# Mutating a nanobody against a Bacillaceae DUF2750 protein

The target was a DUF2750 domain-containing protein from Bacillaceae.

Target sequence: MNKIEIEKTMQMEPRKRYEYFIKKIVDFEEVWSLSNEKGWVTSKASDGSLMLHFWPTKEHAKLCAIKEWENSTPESIDLEDFVGNWLPGMLNDGVSISIFYNNIDSITLPINKIMEDIEEELENY

Starting nanobody sequence: QLQLVESGGGLVQAGGSMRLSCAASRNNYNKEMGWHRQAPGKQRELVAKIKLKKIDYADSVKGRFTISRDNTKNTVYLQMNSLKVEDTAVYYCAARDLLDGLDYWGQGTQVTVSS

Co-folded model of the target and the binder:
Amino acid sequence: MNKIEIEKTMQMEPRKRYEYFIKKIVDFEEVWSLSNEKGWVTSKASDGSLMLHFWPTKEHAKLCAIKEWENSTPESIDLEDFVGNWLPGMLNDGVSISIFYNNIDSITLPINKIMEDIEEELENY
Amino acid sequence: QLQLVESGGGLVQAGGSMRLSCAASRNNYNKEMGWHRQAPGKQRELVAKIKLKKIDYADSVKGRFTISRDNTKNTVYLQMNSLKVEDTAVYYCAARDLLDGLDYWGQGTQVTVSS
Repeated sequence: MNKIEIEKTMQMEPRKRYEYFIKKIVDFEEVWSLSNEKGWVTSKASDGSLMLHFWPTKEHAKLCAIKEWENSTPESIDLEDFVGNWLPGMLNDGVSISIFYNNIDSITLPINKIMEDIEEELENY
Repeated sequence: QLQLVESGGGLVQAGGSMRLSCAASRNNYNKEMGWHRQAPGKQRELVAKIKLKKIDYADSVKGRFTISRDNTKNTVYLQMNSLKVEDTAVYYCAARDLLDGLDYWGQGTQVTVSS
């Protein structure tokens, strides 16, 4: 992925970054998050729930490995595992989801909506 | 609280095979799960662990033991082949829980390898 595409997508509005995320993960059949020696990088959502972060590519995740996340490393998750195990588990456990954080903001949607959007995009393949 | 239940232990002849199972009470999100063992009079030692796509084995079991995971059942397995008398130990399942960040252990299962 070239530097211009990465920089341009990082500066898009949250809804556009979400649309890019859905298309990209279905196209590449993988999702990225950040991990460190203690496990996955997490945050607290406004309602106090644990929040996991996901990016469309390794490069986008790596650009967020700064400051308190400086020692984290991008790790991939197969799309099949993400849709079949991660998202259902997060829904059941009340874990919140952050899509395509760009060091400013991210989008958080109901997990069922995200699952629907992935399934709709999969119908194009 | 994450709960881990081991099964599959017992008595086996040297050179034989055995498969251990560890079922977790909820999703582990591909976080670290693994097996440790404690032989009589020895300290507990790592046998095998799996974290995401990375697998680590103790040198003493490489090539004989295989760890695997079934995410749909929240279960990790240890396939033990070419068993030796020195593999005799209590085998413990261990996992780190995403929700609280703490480590949890099963009660252990005895594996006895006879000559």

All structures and binding outcomes described here were predicted by computation, and none was measured in an assay.

## The three binding loops

The first candidate combined Y29Q in CDR1 with R96Y in CDR3, and ranked far lower than the starting design. Binder Y29 had rested against W86, G89 and M90 in a helical part of the target and hydrogen-bonded to target D93, whereas R96 had only grazed target E37 and K38. The model could not place the variant with confidence. Losing the aromatic ring at position 29 was a plausible cause, although the two mutations were not separated.

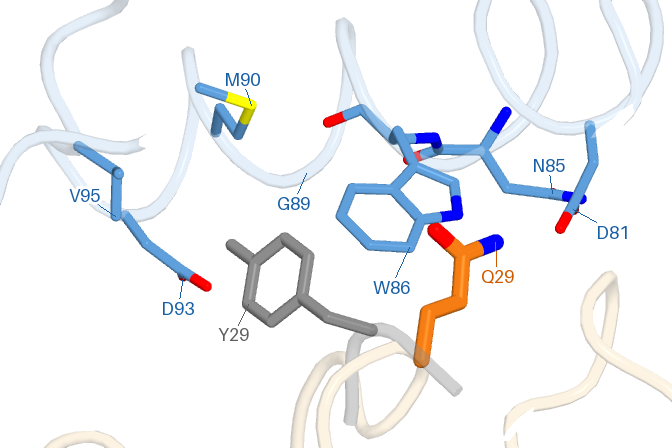
Y29Q laid onto the earlier design's pose near target W86, G89, M90 and D93, with the old side chain gray, the new one orange and target residues blue. Each close-up shows one of several predicted models, with close polar atoms joined by dashes; the text counts only contacts that most of the models share.

I55T, in CDR2, left the ranking about the same. Neither isoleucine nor the more polar threonine made lasting contact with the target. A hydrogen bond from binder K53 to target S76 disappeared at no evident cost, and the starting design was kept.

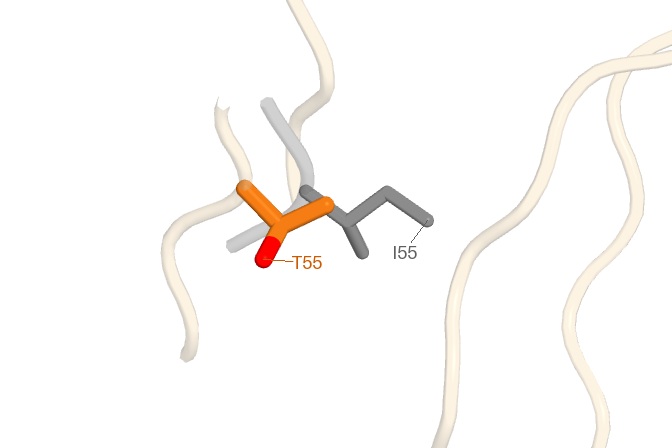
I55T, with no target residue close enough to be drawn.

With L99Y in CDR3, the nanobody was less likely to bind, by the model. The leucine had lain against target D93, and no reliable pose emerged with tyrosine. The larger, more rigid side chain may have fitted that space poorly.

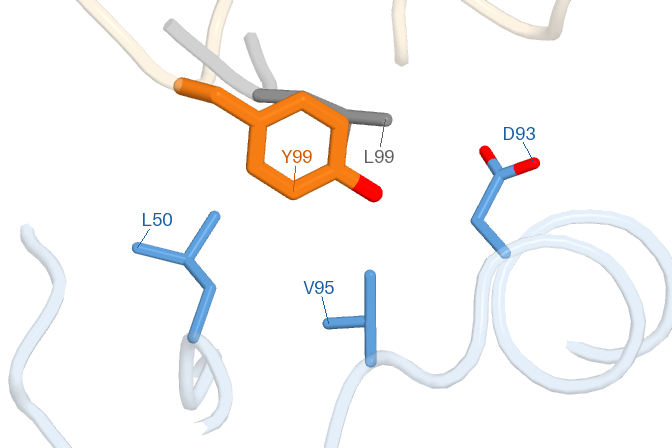
L99Y with target L50, D93 and V95.

Y29H/K53R came out far behind in the prediction. In CDR2, K53 had formed a salt bridge with target D78 as well as its bond to S76, both on a strand. Arginine preserved the positive charge, while histidine offered the target helix a smaller, more polar ring than tyrosine. Chemistry therefore cast more suspicion on Y29H, but the pose was uncertain and either mutation could have contributed.

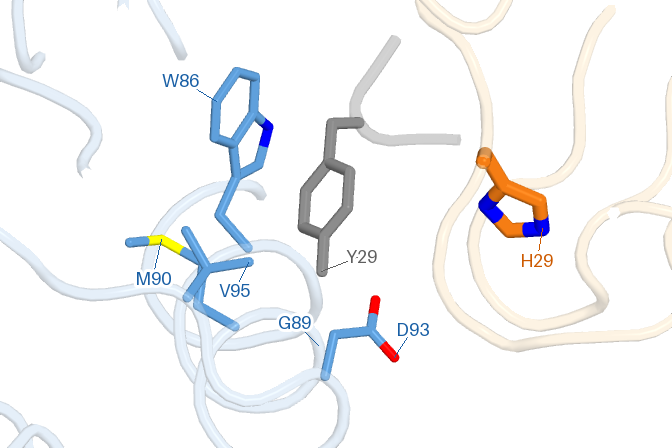
Y29H laid onto the earlier design's pose, with target W86, G89, M90 and D93.

## CDR2 and the surface around target W40

The CDR2 mutation L52V weakened the modelled interaction. Binder L52 had packed against target W40 and E75, and the valine variant had no dependable placement. Valine is one carbon shorter and branches next to the backbone, so it may have fallen short of the tryptophan ring.

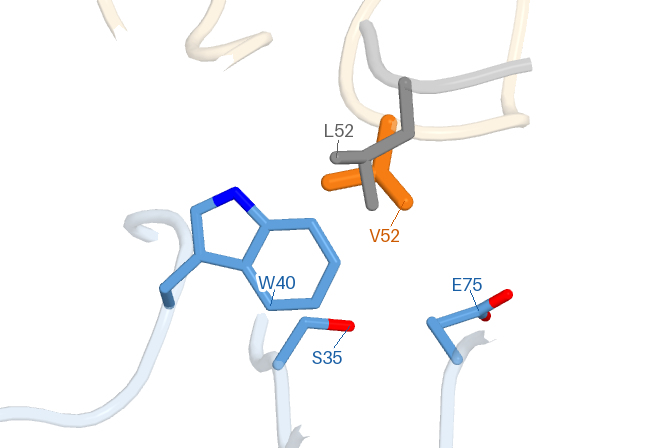
L52V with target S35, W40 and E75.

L52I/L99D was far inferior by the score, and its binding geometry was unresolved. Isoleucine moved the branch point of the side chain that had met target W40 and E75. Aspartate put a negative charge where binder L99 had touched target D93, itself acidic. Poorer packing, charge repulsion or both could have been responsible.

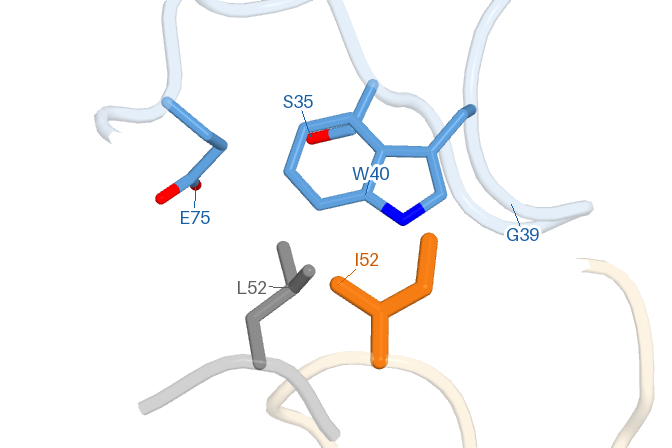
L52I with target S35, G39, W40 and E75.

L52F came out roughly level with the starting design. Phenylalanine kept the contacts with target W40 and E75 and also reached S35, but the salt bridge from binder K53 to target D78 was lost. The position seemed to accept a larger hydrophobic group, with the gain and loss perhaps cancelling. The mutation was not carried forward.

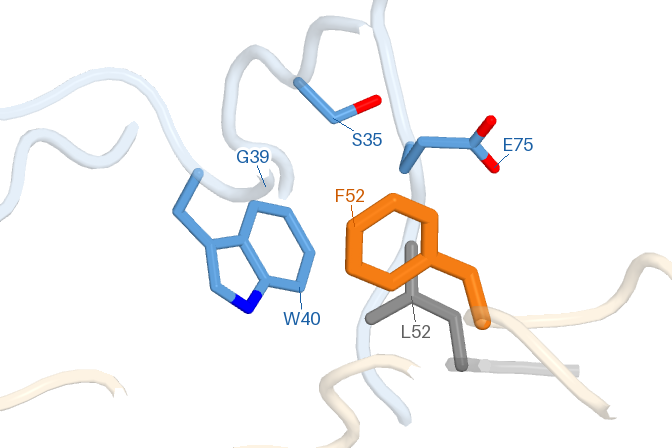
L52F with target S35, G39, W40 and E75.

The candidate Y29S/K51H ranked much lower. Serine removed the ring that had covered target W86, G89 and M90, while histidine replaced a CDR2 lysine that had hydrogen-bonded to the backbone of target N36. Both new side chains had less reach, but without a trustworthy pose their contacts were unknown.

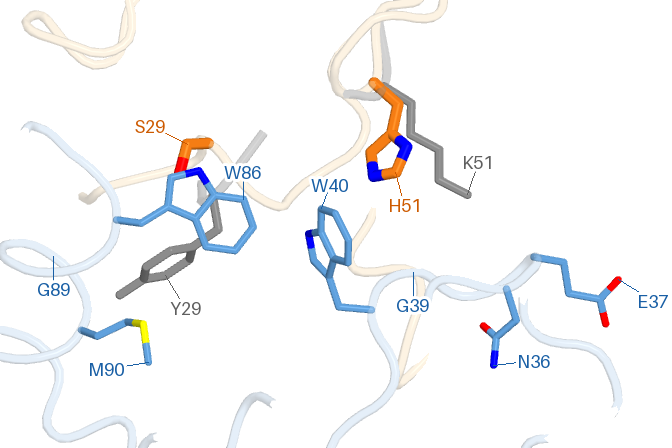
Y29S/K51H laid onto the earlier design's pose, with target N36, W40, W86 and M90.

Y29L/K51L made the modelled interaction far weaker. Leucine could supply hydrophobic surface, but it could not reproduce the side-chain hydrogen bonds from Y29 to target D93 or from K51 to target N36. The model again found no convincing arrangement, suggesting that hydrophobicity alone was insufficient at one or both positions. The starting sequence remained the best design so far.

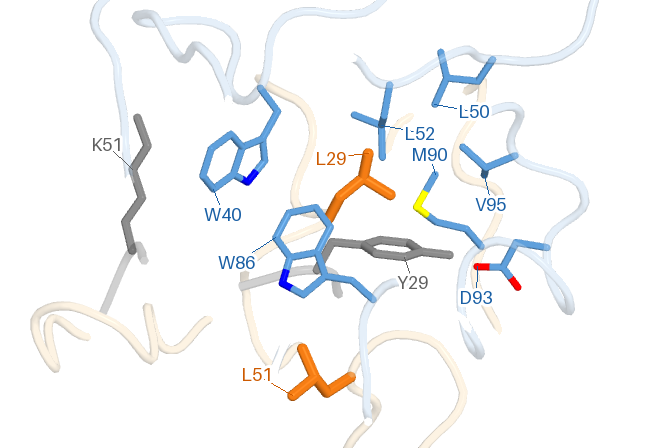
Y29L/K51L with target W40, W86, M90 and D93.

## CDR3 and the CDR1 contact with the target helix

L102E, in CDR3, came out far ahead in the prediction and became the best design so far. Neither leucine nor glutamate held a steady contact with the target, yet the nanobody shifted its pose. Binder K51 gained packing against target W40 and a salt bridge with E75, and binder Y29 gained packing against target N85. In exchange, Y29 lost its hydrogen bonds to target W40 and G89, and binder N30 lost its bond to target D81.

The effect was apparently indirect. Glutamate may have changed how CDR3 sat on the nanobody, but the contacts did not reveal a mechanism. Subsequent candidates carried E102.

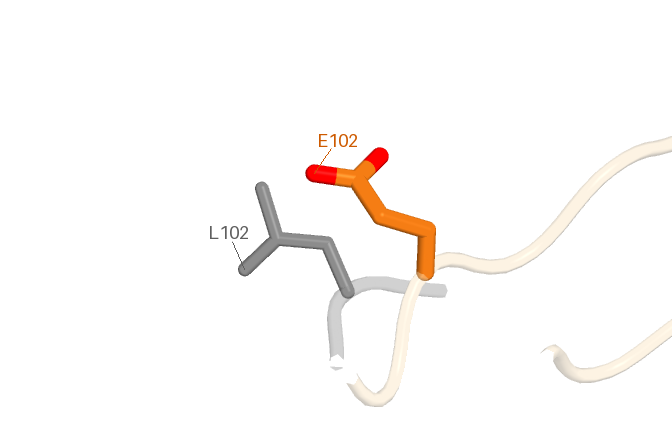
L102E, with no target residue near enough to be shown.

On this background, Y29F was much less likely to bind, by the model. The tyrosine had packed against target N85, W86, G89 and M90 while hydrogen-bonding to D93. Phenylalanine kept the ring and lacked only the hydroxyl, yet the variant could not be placed reliably. This single mutation suggested that the hydroxyl, probably through its bond to target D93, helped anchor the interface.

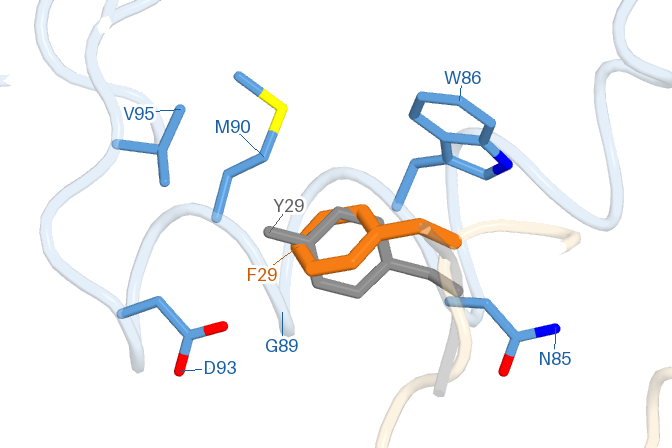
Y29F with target N85, W86, G89, M90 and D93.

Y29R/L99K fell far behind the best design so far in the prediction, with no well-defined pose. Since the shift, binder L99 had been nestled against target W40 and target L52, a hydrophobic surface poorly suited to a charged lysine. Arginine at position 29 could in principle have paired with target D93, but lacked tyrosine's shape. The loss could not be assigned to either mutation alone.

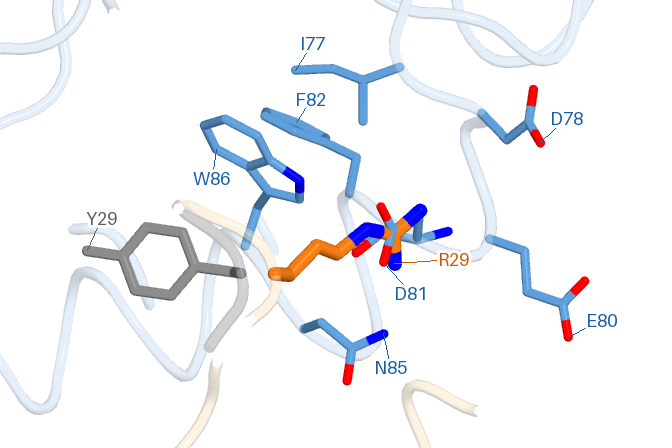
Y29R laid onto the earlier design's pose, with target D78, D81, N85 and W86.

## The leucines beside target W40

L99V ranked far lower. Valine touched target L50, but gave up the leucine's packing against target W40 and target L52. Since both side chains were hydrophobic, the result pointed to length and shape as important at this CDR3 position.

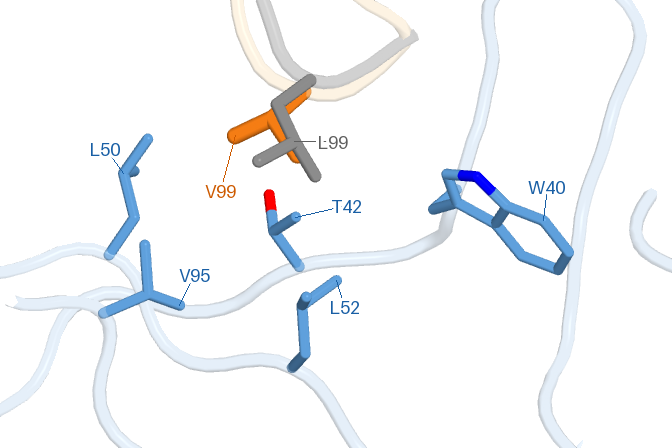
L99V with target W40, L50 and L52.

L52I on its own was inferior by the score to the best design so far. Isoleucine retained the binder leucine's contacts, now with target W40 and I77, and added W86. Binder R26 also gained a salt bridge with target D93, and binder K51 gained packing against target E75. These additions did not explain the decline. Branching next to the backbone, shared with the earlier valine but not with leucine or phenylalanine, may have been unfavorable here.

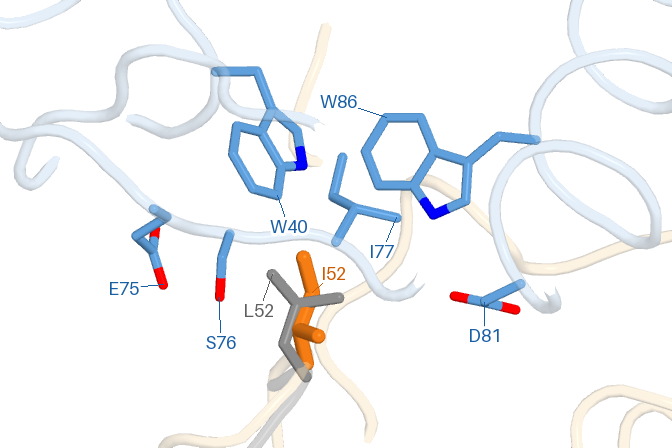
L52I with target W40, E75, I77 and W86.

## CDR1 near target D93

With Y29D, the modelled interaction became much weaker. Aspartate removed the aromatic surface that had lain along the target helix and introduced a negative charge at a position that had bonded to target D93. No secure pose was found. Repulsion may have added to the damage, though Y29F had shown that a large drop did not require a charge.

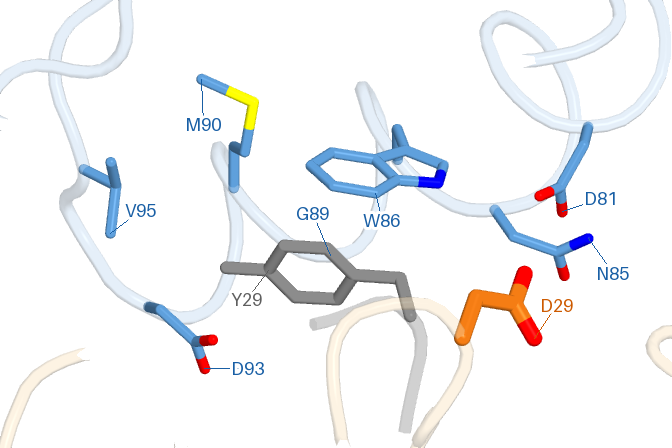
Y29D laid onto the earlier design's pose, with target N85, W86, G89, M90 and D93.

N30Y, at the neighboring CDR1 position, ranked much lower. The asparagine had only brushed target W40, whereas the new tyrosine made a backbone hydrogen bond to W40, packed against W86 and hydrogen-bonded to D93. Meanwhile, binder Y29 lost its hold on target G89, M90 and D93. The two tyrosines appeared to compete for one site, with the new contacts a poor substitute for the old.

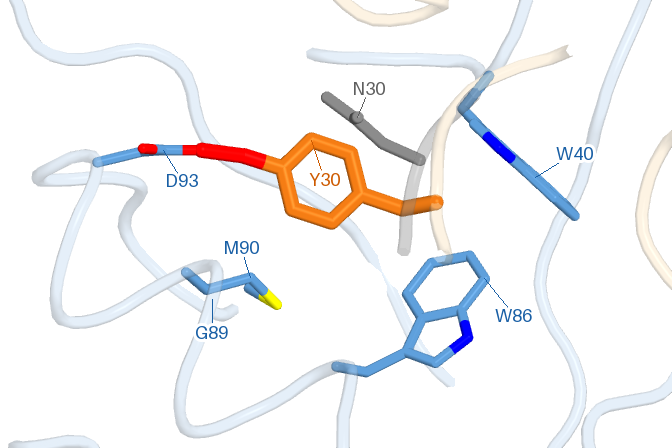
N30Y with target W40, W86, G89, M90 and D93.

## The edges of CDR2 and CDR3

I55T/D100R ranked higher than the best design so far, and both mutations were kept. Position 55 in CDR2 had no stable target contact before or after. In CDR3, D100 had also lacked one, but the longer arginine reached target L50 and packed against it. Binder N71, in the framework, gained contact with target N85. The new packing and the earlier neutral result for I55T made D100R the likelier contributor, although I55T had been tested alone only before L102E.

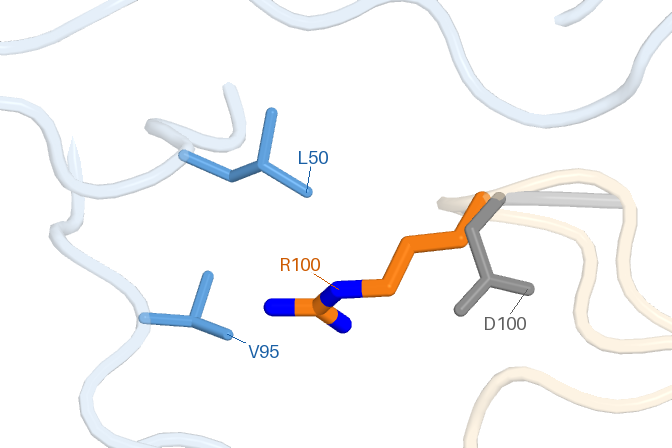
D100R with target L50 and V95.

## The interface as a whole

The best design overall carried I55T/D100R/L102E. It ranked far higher than the start, and its interface was predicted with confidence.

Final nanobody sequence: QLQLVESGGGLVQAGGSMRLSCAASRNNYNKEMGWHRQAPGKQRELVAKIKLKKTDYADSVKGRFTISRDNTKNTVYLQMNSLKVEDTAVYYCAARDLLRGEDYWGQGTQVTVSS

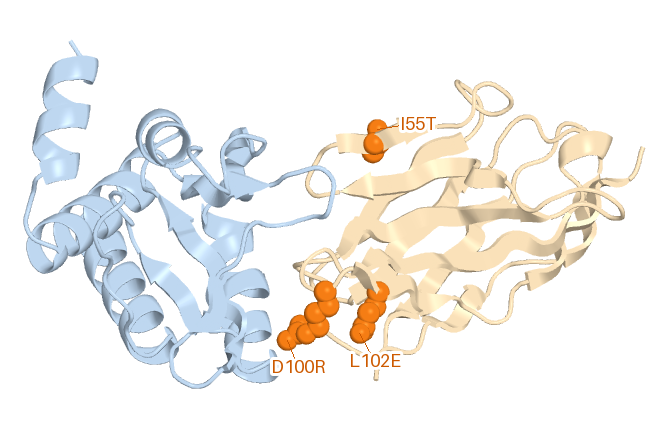
The whole final complex, with the target pale blue, the binder pale orange and the side chains that differ from the start as orange spheres.

The predictions favored a binder with tyrosine at position 29, its ring against target N85, W86, G89 and M90 and its hydroxyl available to D93. Around target W40, they favored hydrophobic side chains of a particular shape: leucine at binder position 99, and leucine at position 52, where phenylalanine was also tolerated in the starting design. Binder L98 added packing and a backbone hydrogen bond to target W40, though it was never varied.

Polar contacts surrounded this core. Binder K51 and K54 paired with target E75, and binder K53 with target D78, suggesting that positive charge in CDR2 suited these acidic strand residues, although no single mutation tested it. Binder N27 and N71 hydrogen-bonded to target N85 and D81, respectively. In CDR3, the predictions strongly preferred glutamate to leucine at position 102 despite its lack of steady contact, and favored arginine at 100 when introduced with T55.

The changes to avoid, by the model, were replacing Y29 even with phenylalanine, placing a second tyrosine at position 30, putting valine or isoleucine at position 52, and exchanging L99 for the shorter valine or bulkier tyrosine. Charged residues at position 99 also fared poorly, but were seen only alongside other mutations.